# Side-chain changes in a minibinder against a beta/gamma crystallin

A phenylalanine on a loop of the target marked this binding site, with tyrosines, histidines and charged residues around it. The target was a beta/gamma crystallin 'Greek key' domain-containing protein from Euteleosteomorpha, possibly represented here by just one domain. All structures and all shifts in binding were computed, and none was checked by experiment.

Target sequence: MEKIVFYEDRNFQGRSYDCKGDSADLHDFFARCNSCRVEGGWWVLYERPNYMGYQYIIGPGEYADYQHWMGFNDCIRSCRVIKKTTGPYKLRLFERPNFDGQSLEVSENLPSVQERFHSREIHSCKVQEGSWVFFEHPNFRGRQYLLERGEYHRYTEWGALHATVGSIRRIIATGER

Starting 67-residue minibinder: MPKLSDFESVGEYVYFVVFEVADELGPDATDAELRAGIRAALGDELYDSLSDKEREVIDNALAQLKQ

Co-folded model of the target and the binder:
Amino acid sequence: MEKIVFYEDRNFQGRSYDCKGDSADLHDFFARCNSCRVEGGWWVLYERPNYMGYQYIIGPGEYADYQHWMGFNDCIRSCRVIKKTTGPYKLRLFERPNFDGQSLEVSENLPSVQERFHSREIHSCKVQEGSWVFFEHPNFRGRQYLLERGEYHRYTEWGALHATVGSIRRIIATGER
Amino acid sequence: MPKLSDFESVGEYVYFVVFEVADELGPDATDAELRAGIRAALGDELYDSLSDKEREVIDNALAQLKQ
């Protein structure tokens, strides 16, 4: 059962809202989000309505303040349930737009994209299996981007303003804490 | 390398810069070394002009490095 509870204040205090599915605009239910509990499923939280702005990918657990989801600020205005959270996992990265240039096939987490790809920039990619998170910086830090199965002809298609990707993580729902 | 003009706000650029400095200095960098690096990367003019909210971005990003 997919469920997330949003709280306006830290430590699960203040106005709350129980959400059990995708929401394109959370503004009517709360003004800010400073803590949340994910009771089931994996979620992408968006800073802005209509699945825009900063993205935060989180699974089951308690998040006592927005630093716990690596948040830029306390704004959450839309959210979606991530549908595919199990394997297999297969991703191909490309150095140029439109699947051009050198490429790398990835099936596991990459704490440092630069060490495997010899570049800090990914301009296109194909997600063949599983759901993935791109992080701006190594070691799963900085701005996050959800990538689901499909083709991404340039970095703007995963919501990024630049091509920098430092690390990559699989979304795996089974038992991991 | 992304520049200030590639970001929608100074706060978003500062957020990016904190993690960039952390990558450059490595996992053993102290808080003082990180803060000095951030000031150096932003430059004195920009750093001295940061609002309280923008400075909070620095603190928040540094806290996230420990997670």
């Amino acid at each position: 059962m997919e469920k997330i509870v949003f709280y306006e204040d830290r430590n699960f205090q203040g106005r709350s809202y129980d959400c059990k599915g995708d929401s394109a605009d959370l503004h009517d239910f709360f003004a800010r989000c400073n803590s949340c509990r994910v009771e089931g499923g994996w979620w992408v939280l968006y800073e802005r309505p209509n699945y825009m702005g900063y993205q935060y990918i989180i699974g089951p657990g308690e998040y006592a303040d927005y630093q716990h989801w690596m948040g830029f600020n306390d704004c959450i205005r839309s959210c979606r349930v991530i549908k595919k959270t199990t394997g297999p996992y297969k991703l191909r990265l490309f150095e140029r737009p439109n699947f051009d240039g050198q490429s790398l096939e990835v099936s596991e987490n990459l704490p440092s994209v630069q060490e495997r790809f010899h570049s800090r920039e990914i301009h296109s990619c194909k997600v063949q299996e599983g759901s993935w998170v791109f992080f701006e910086h190594p070691n799963f830090r900085g701005r996050q981007y959800l990538l689901e199965r499909g083709e991404y002809h340039r970095y703007t298609e995963w919501g990024a303003l630049h091509a920098t990707v430092g690390s990559i993580r699989r979304i795996i729902a089974t038992g991991e804490r | 390398m992304p520049k200030l003009s590639d970001f929608e706000s100074v706060g978003e650029y500062v957020y990016f810069v904190v993690f960039e400095v952390a990558d450059e200095l490595g996992p053993d960098a102290t808080d003082a070394e990180l803060r000095a690096g951030i000031r150096a990367a932003l430059g004195d003019e920009l750093y001295d002009s940061l609002s309280d909210k923008e400075r909070e971005v620095i603190d928040n990003a540094l806290a996230q490095l420990k997670q």

In the starting model, the binder's helix 1 lay across target Y54, F72, H137 and G142. Its N-terminal loop reached target R48, L161 and H162, while helix 4 and the C-terminus met the target's Y66–F72 stretch and R141. Each candidate was made from the best design so far and compared with it.

## 1. Q67L

The binder's last residue, Q67, rested against target H68 and was changed to leucine. Predicted binding was stronger, and the change was kept. L67 still lay on H68 and also packed against the target's own Q67. A branched hydrocarbon probably covered this patch better than a polar amide did.

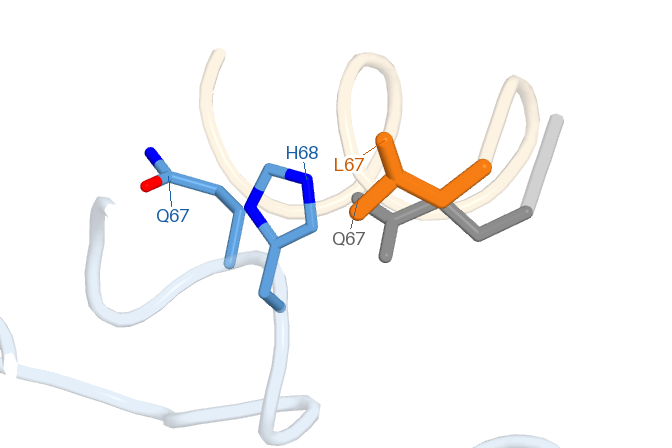
Binder Q67L beside target Q67 and H68, with the old side chain in gray, the new one in orange and target residues in blue. Here and below, any dashes link polar atoms that lie close in one sampled model; the text counts only contacts that most of the models share.

## 2. L65I

Binder L65, in helix 4, made a backbone hydrogen bond to target R141. Isoleucine in its place was predicted to be harmless but brought no gain, so leucine stayed. The bond survived, as might be expected when a main-chain contact is left intact by a side chain of equal size.

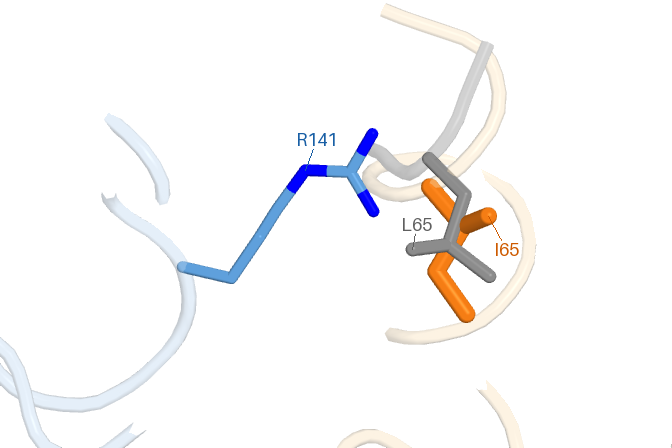
Binder L65I near target R141.

## 3. Y15F

In helix 1, binder Y15 packed on target Y54, F72 and G142 and hydrogen-bonded to the backbone of M70. Removing its hydroxyl was predicted to be advantageous, and F15 joined L67 in the best design so far.

The ring kept Y54 and F72 but gave up G142 and M70, and binder F19 also left target M70. Meanwhile, binder N60 traded its hydrogen bond to target Y66 for bonds to the backbone of G71 and F72. Losing the hydroxyl may have let helix 4 settle more favorably against that loop.

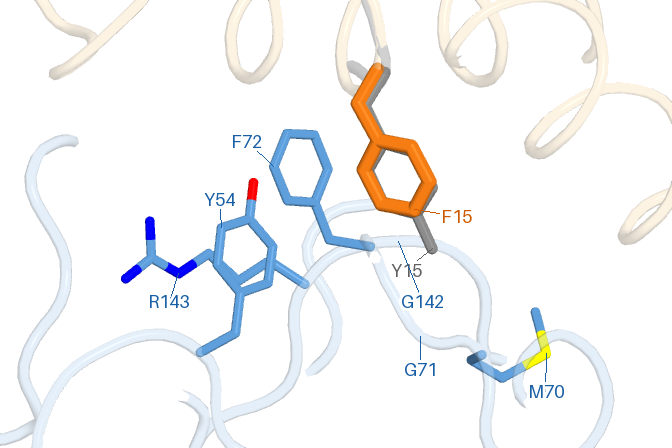
Binder Y15F among target Y54, M70, G71, F72, G142 and R143.

## 4. Q64F

Binder Q64, in helix 4, packed on target Q67 and M70, hydrogen-bonded to the backbone of G71, and used its own backbone to bond to R141. With phenylalanine here, computed binding went down sharply, and the candidate was dropped. It could not be placed reliably on the target. A rigid ring cannot supply the amide's hydrogen bond and may also have been too bulky.

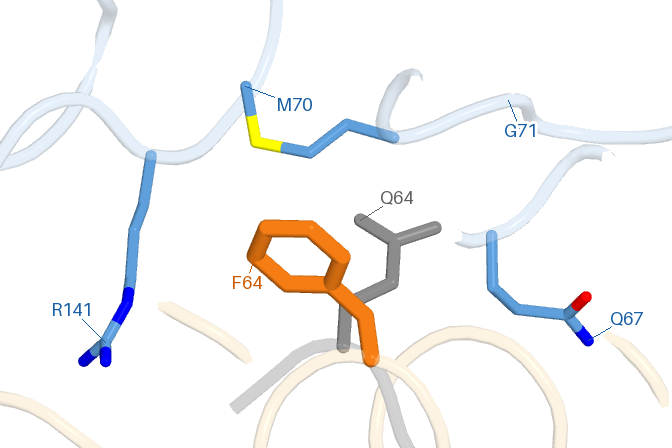
Binder Q64F with target Q67, M70, G71 and R141.

## 5. G11A

Binder G11, in helix 1, only grazed target F72. Adding a methyl group gave a large predicted loss, so glycine remained. A11 made no persistent target contact, and binder N60 lost its bond to the target G71 backbone while regaining one to Y66. These contacts did not fully explain the loss; perhaps the close approach of helix 1 left no room for a side chain.

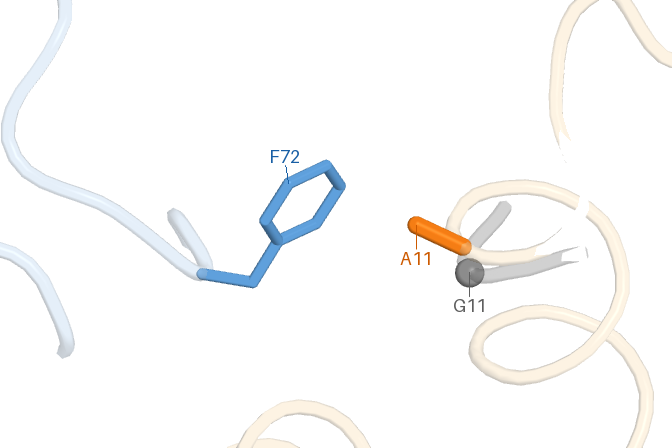
Binder G11A next to target F72.

## 6. E8R

Binder E8, in the N-terminal loop, formed a salt bridge with target R48 and leaned on L161. Reversing its charge was predicted to be harmful and was not carried forward.

R8 paired with target E47, but it left L161 and sat close to the like-charged R48. Binder N60 swapped its bonds to the target G71 and F72 backbone for one to Y66, and binder L67 picked up target M70. Repulsion from R48 and the rearrangement plausibly outweighed the new salt bridge.

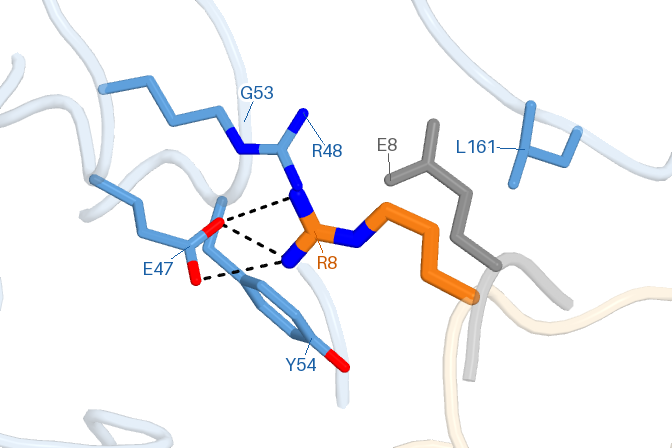
Binder E8R among target E47, R48, G53, Y54 and L161.

## 7. L67K

The binder's terminal L67, which covered target Q67 and H68, was changed to lysine. Predicted binding was far weaker, and leucine was retained. No dependable bound arrangement emerged, so the cause was uncertain, but a flexible, positively charged side chain seemed a poor substitute for compact nonpolar packing.

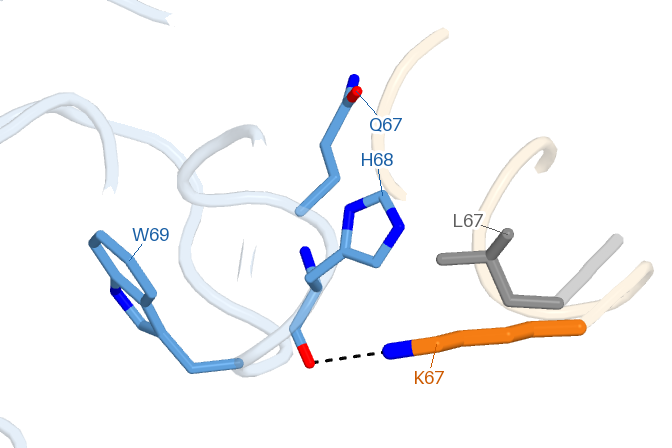
Binder L67K near target Q67, H68 and W69.

## 8. Q64M

This candidate put methionine at binder Q64, which packed on target Q67 and M70 and made hydrogen bonds with G71 and R141. The change was predicted to be severely damaging and was discarded.

M64 preserved the packing but not the hydrogen bonds, and binder N60 again moved from the target G71 and F72 backbone to Y66. Since methionine is flexible and close to glutamine in size, the missing amide explained this result and Q64F together better than bulk did.

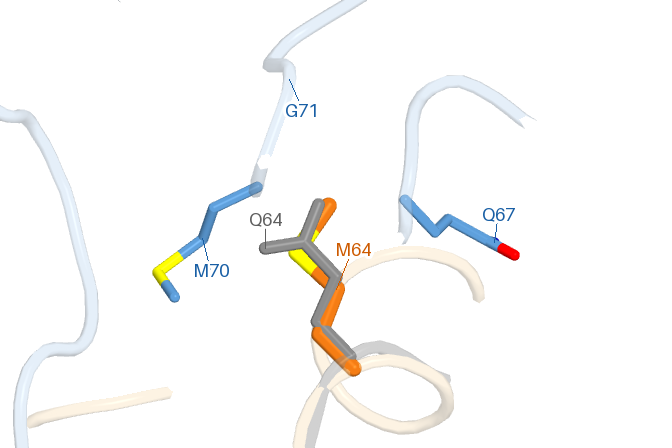
Binder Q64M against target Q67, M70 and G71.

## 9. L65F

Phenylalanine replaced binder L65, whose backbone bonded to target R141. The result was a steep predicted loss, and L65 stayed. The model gave no trustworthy placement for this candidate. Given that isoleucine had been tolerated, the larger ring may have crowded the interface or the binder's own fold.

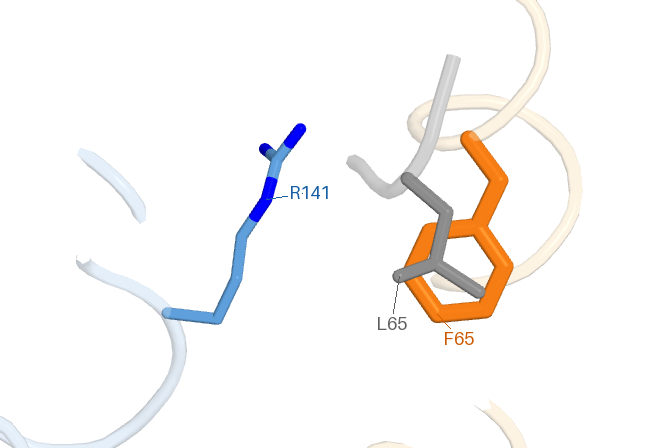
Binder L65F near target R141, with the variant laid onto the earlier design's pose.

## 10. E20V

Binder E20, in helix 1, formed a salt bridge with target R120. Changing it to valine sent computed binding far down, so glutamate was kept. V20 merely brushed target H137, and binder N60 lost its bond to the target G71 backbone. The lost charge pairing was the likeliest cause, though valine's poor fit to helices may have contributed.

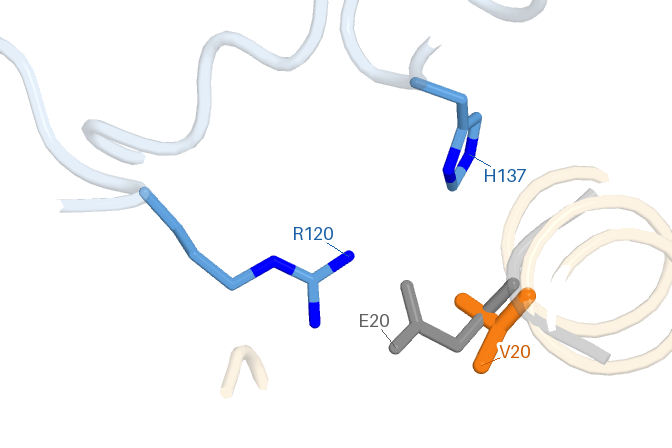
Binder E20V with target R120 and H137.

## 11. A63Y

Binder A63, in helix 4, made only glancing contact with target Q67. Tyrosine here was predicted to be helpful, and the best design so far now carried F15, Y63 and L67.

Y63 packed on target Q67, probably covering surface that a methyl group could scarcely reach. Farther away, binder E12 gained a salt bridge with target R48, so the benefit may not have been entirely local.

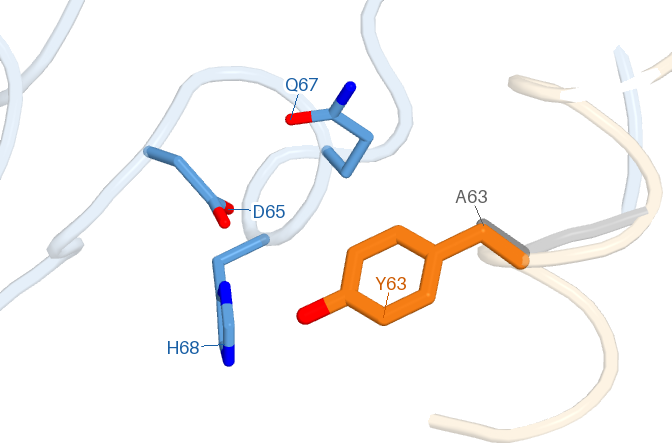
Binder A63Y beside target D65, Q67 and H68.

## 12. E8Q

Binder E8, paired with target R48 and resting on L161, was changed to its neutral counterpart, glutamine. This was predicted to be tolerated, with no clear advantage, and E8 stayed.

Q8 kept L161, while the salt bridges from binder positions 8 and 12 to target R48 disappeared. That pairing thus seemed dispensable, suggesting that E8R had suffered from its added positive charge or altered packing more than from losing the acid.

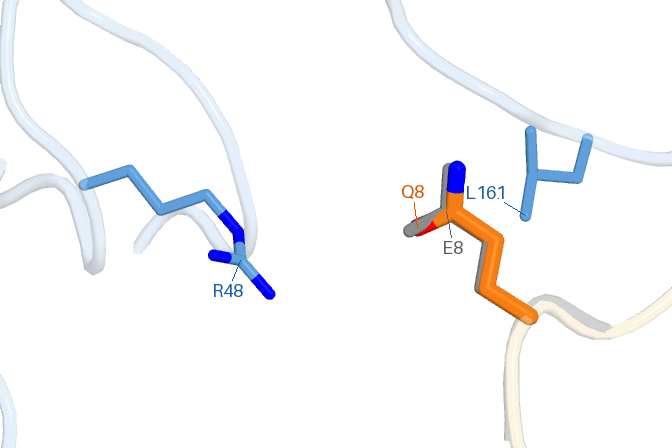
Binder E8Q near target R48 and L161.

## 13. A41R

Binder A41, in helix 2, had no lasting contact with the target. With arginine there, computed binding was essentially unchanged, and the change was not adopted. R41 made no steady contact either, consistent with a position away from the interface.

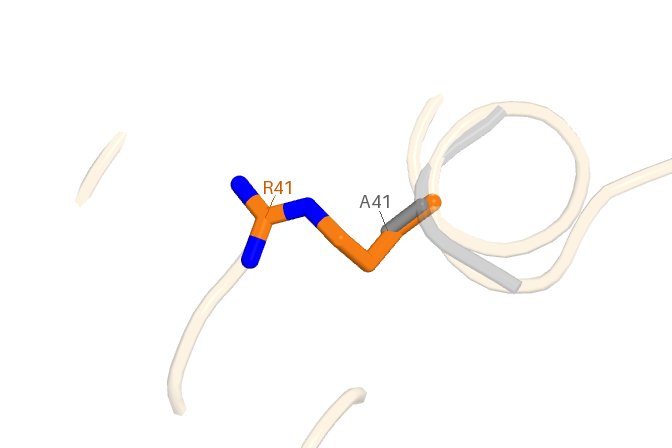
Binder A41R, with no target residue close enough to be drawn.

## 14. F7T

In the N-terminal loop, binder F7 packed against target H162. Threonine in its place was predicted to be very harmful and was rejected. The complex could not be modelled with confidence. A small polar side chain presumably could not replace the broad ring, which may have both covered the histidine and steadied the loop.

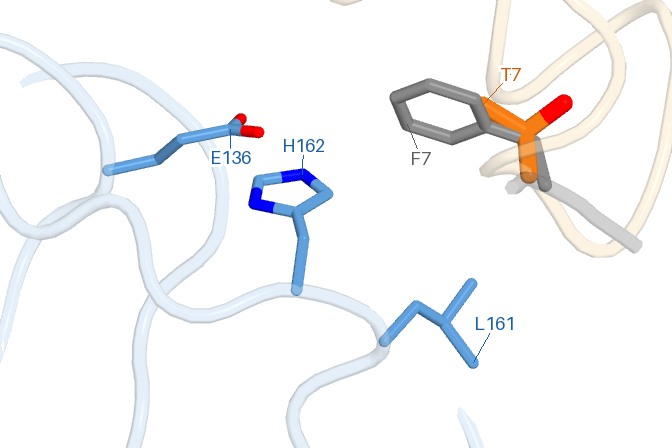
Binder F7T with target E136, L161 and H162.

## 15. D6I

Binder D6, in the same loop, lightly touched target L161. Predicted binding was much weaker with isoleucine, so aspartate remained. The candidate's position on the target was left unresolved, and so slight an original contact did not explain the loss. Aspartate often shapes turns by bonding to nearby backbone, a possible role that isoleucine could not fill.

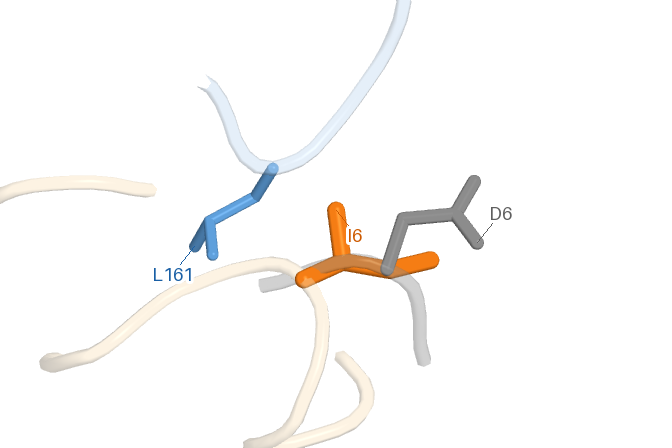
Binder D6I next to target L161.

## 16. M1K

The binder's first residue, M1, skimmed target R120 and E121. Lysine brought neither a predicted gain nor a loss, and M1 was left in place. K1 formed no stable contact, even with the acidic E121, so this chain end probably contributed little.

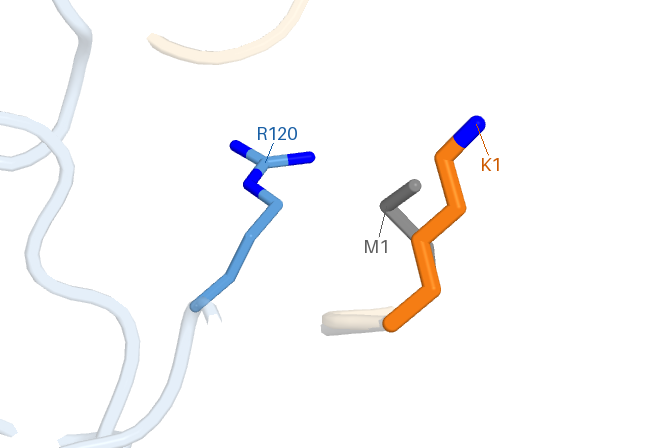
Binder M1K near target R120.

## 17. L67R

Arginine replaced binder L67, which lay on target Q67 and H68. Computed binding dropped steeply, and the candidate was set aside.

R67 packed on target H68 and hydrogen-bonded to it, but lost target Q67, while binder L65 lost its backbone bond to target R141. Alongside the glutamine and lysine results, this suggested that nonpolar packing mattered more here than an added hydrogen bond.

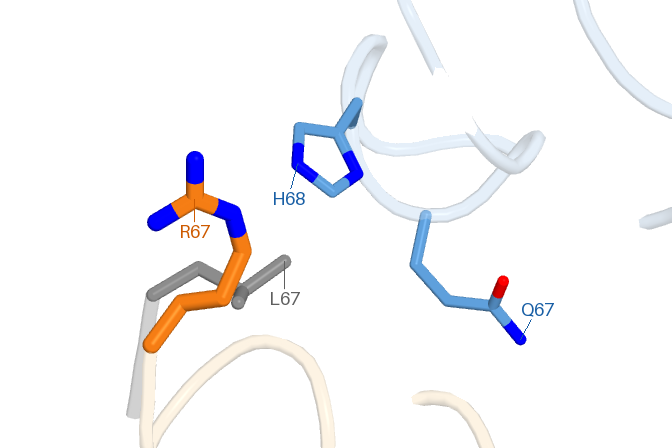
Binder L67R beside target Q67 and H68.

## 18. E12I

Binder E12, in helix 1, packed on target Y54 and F72 and formed salt bridges with R48 and R143, despite lying near the like-charged E47. Isoleucine was predicted to be highly damaging, and E12 stayed.

I12 retained the aromatic contacts, but its salt bridges were gone, the binder shifted on the target, and binder E8 lost target R48. Because E8Q had shed the R48 pairings at no evident cost, the loss of R143 or the shift itself was the likelier cause.

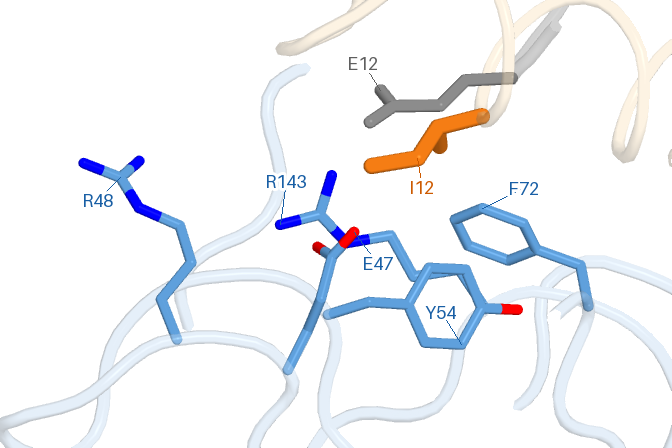
Binder E12I among target E47, R48, Y54, F72 and R143.

## The resulting design

Candidate 11 was the best overall, combining Y15F, A63Y and Q67L. Its predicted binding was far stronger than that of the starting design, and its interface was modelled with confidence.

Final sequence: MPKLSDFESVGEYVFFVVFEVADELGPDATDAELRAGIRAALGDELYDSLSDKEREVIDNALYQLKL

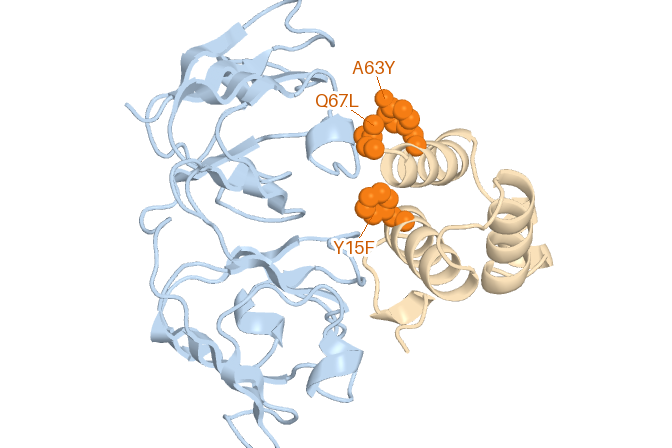
The whole final complex, with the target in pale blue, the binder in pale orange and the side chains that differ from the start as orange spheres.

## What the predictions favored for this target

Along helix 1, the predictions favored phenylalanine over tyrosine at binder position 15, against target Y54 and F72, with glycine at 11. They also favored glutamates at 12 and 20, facing target R143 and R120; branched hydrocarbons at either position brought large predicted losses. Binder F16 and F19 covered the surface around target H137, though neither was varied.

At the C-terminal end, they favored glutamine at binder position 64 for bonding to the target G71 backbone, with tyrosine at 63 against target Q67 and leucine at 67 against Q67 and H68. Position 65 accepted leucine or isoleucine. Binder N60 was never changed, but its bond to target G71 appeared with one predicted gain and vanished with several losses, making it worth watching.

In the N-terminal loop, the predictions favored an aromatic ring at binder position 7 against target H162, aspartate at 6, and glutamate or glutamine at 8. Positions 1 and 41 were indifferent to the changes tried. The clearest features to avoid were positive charge at binder positions 8 and 67, a large ring at 65, and nonpolar replacements for the polar side chains at 6, 12, 20 and 64.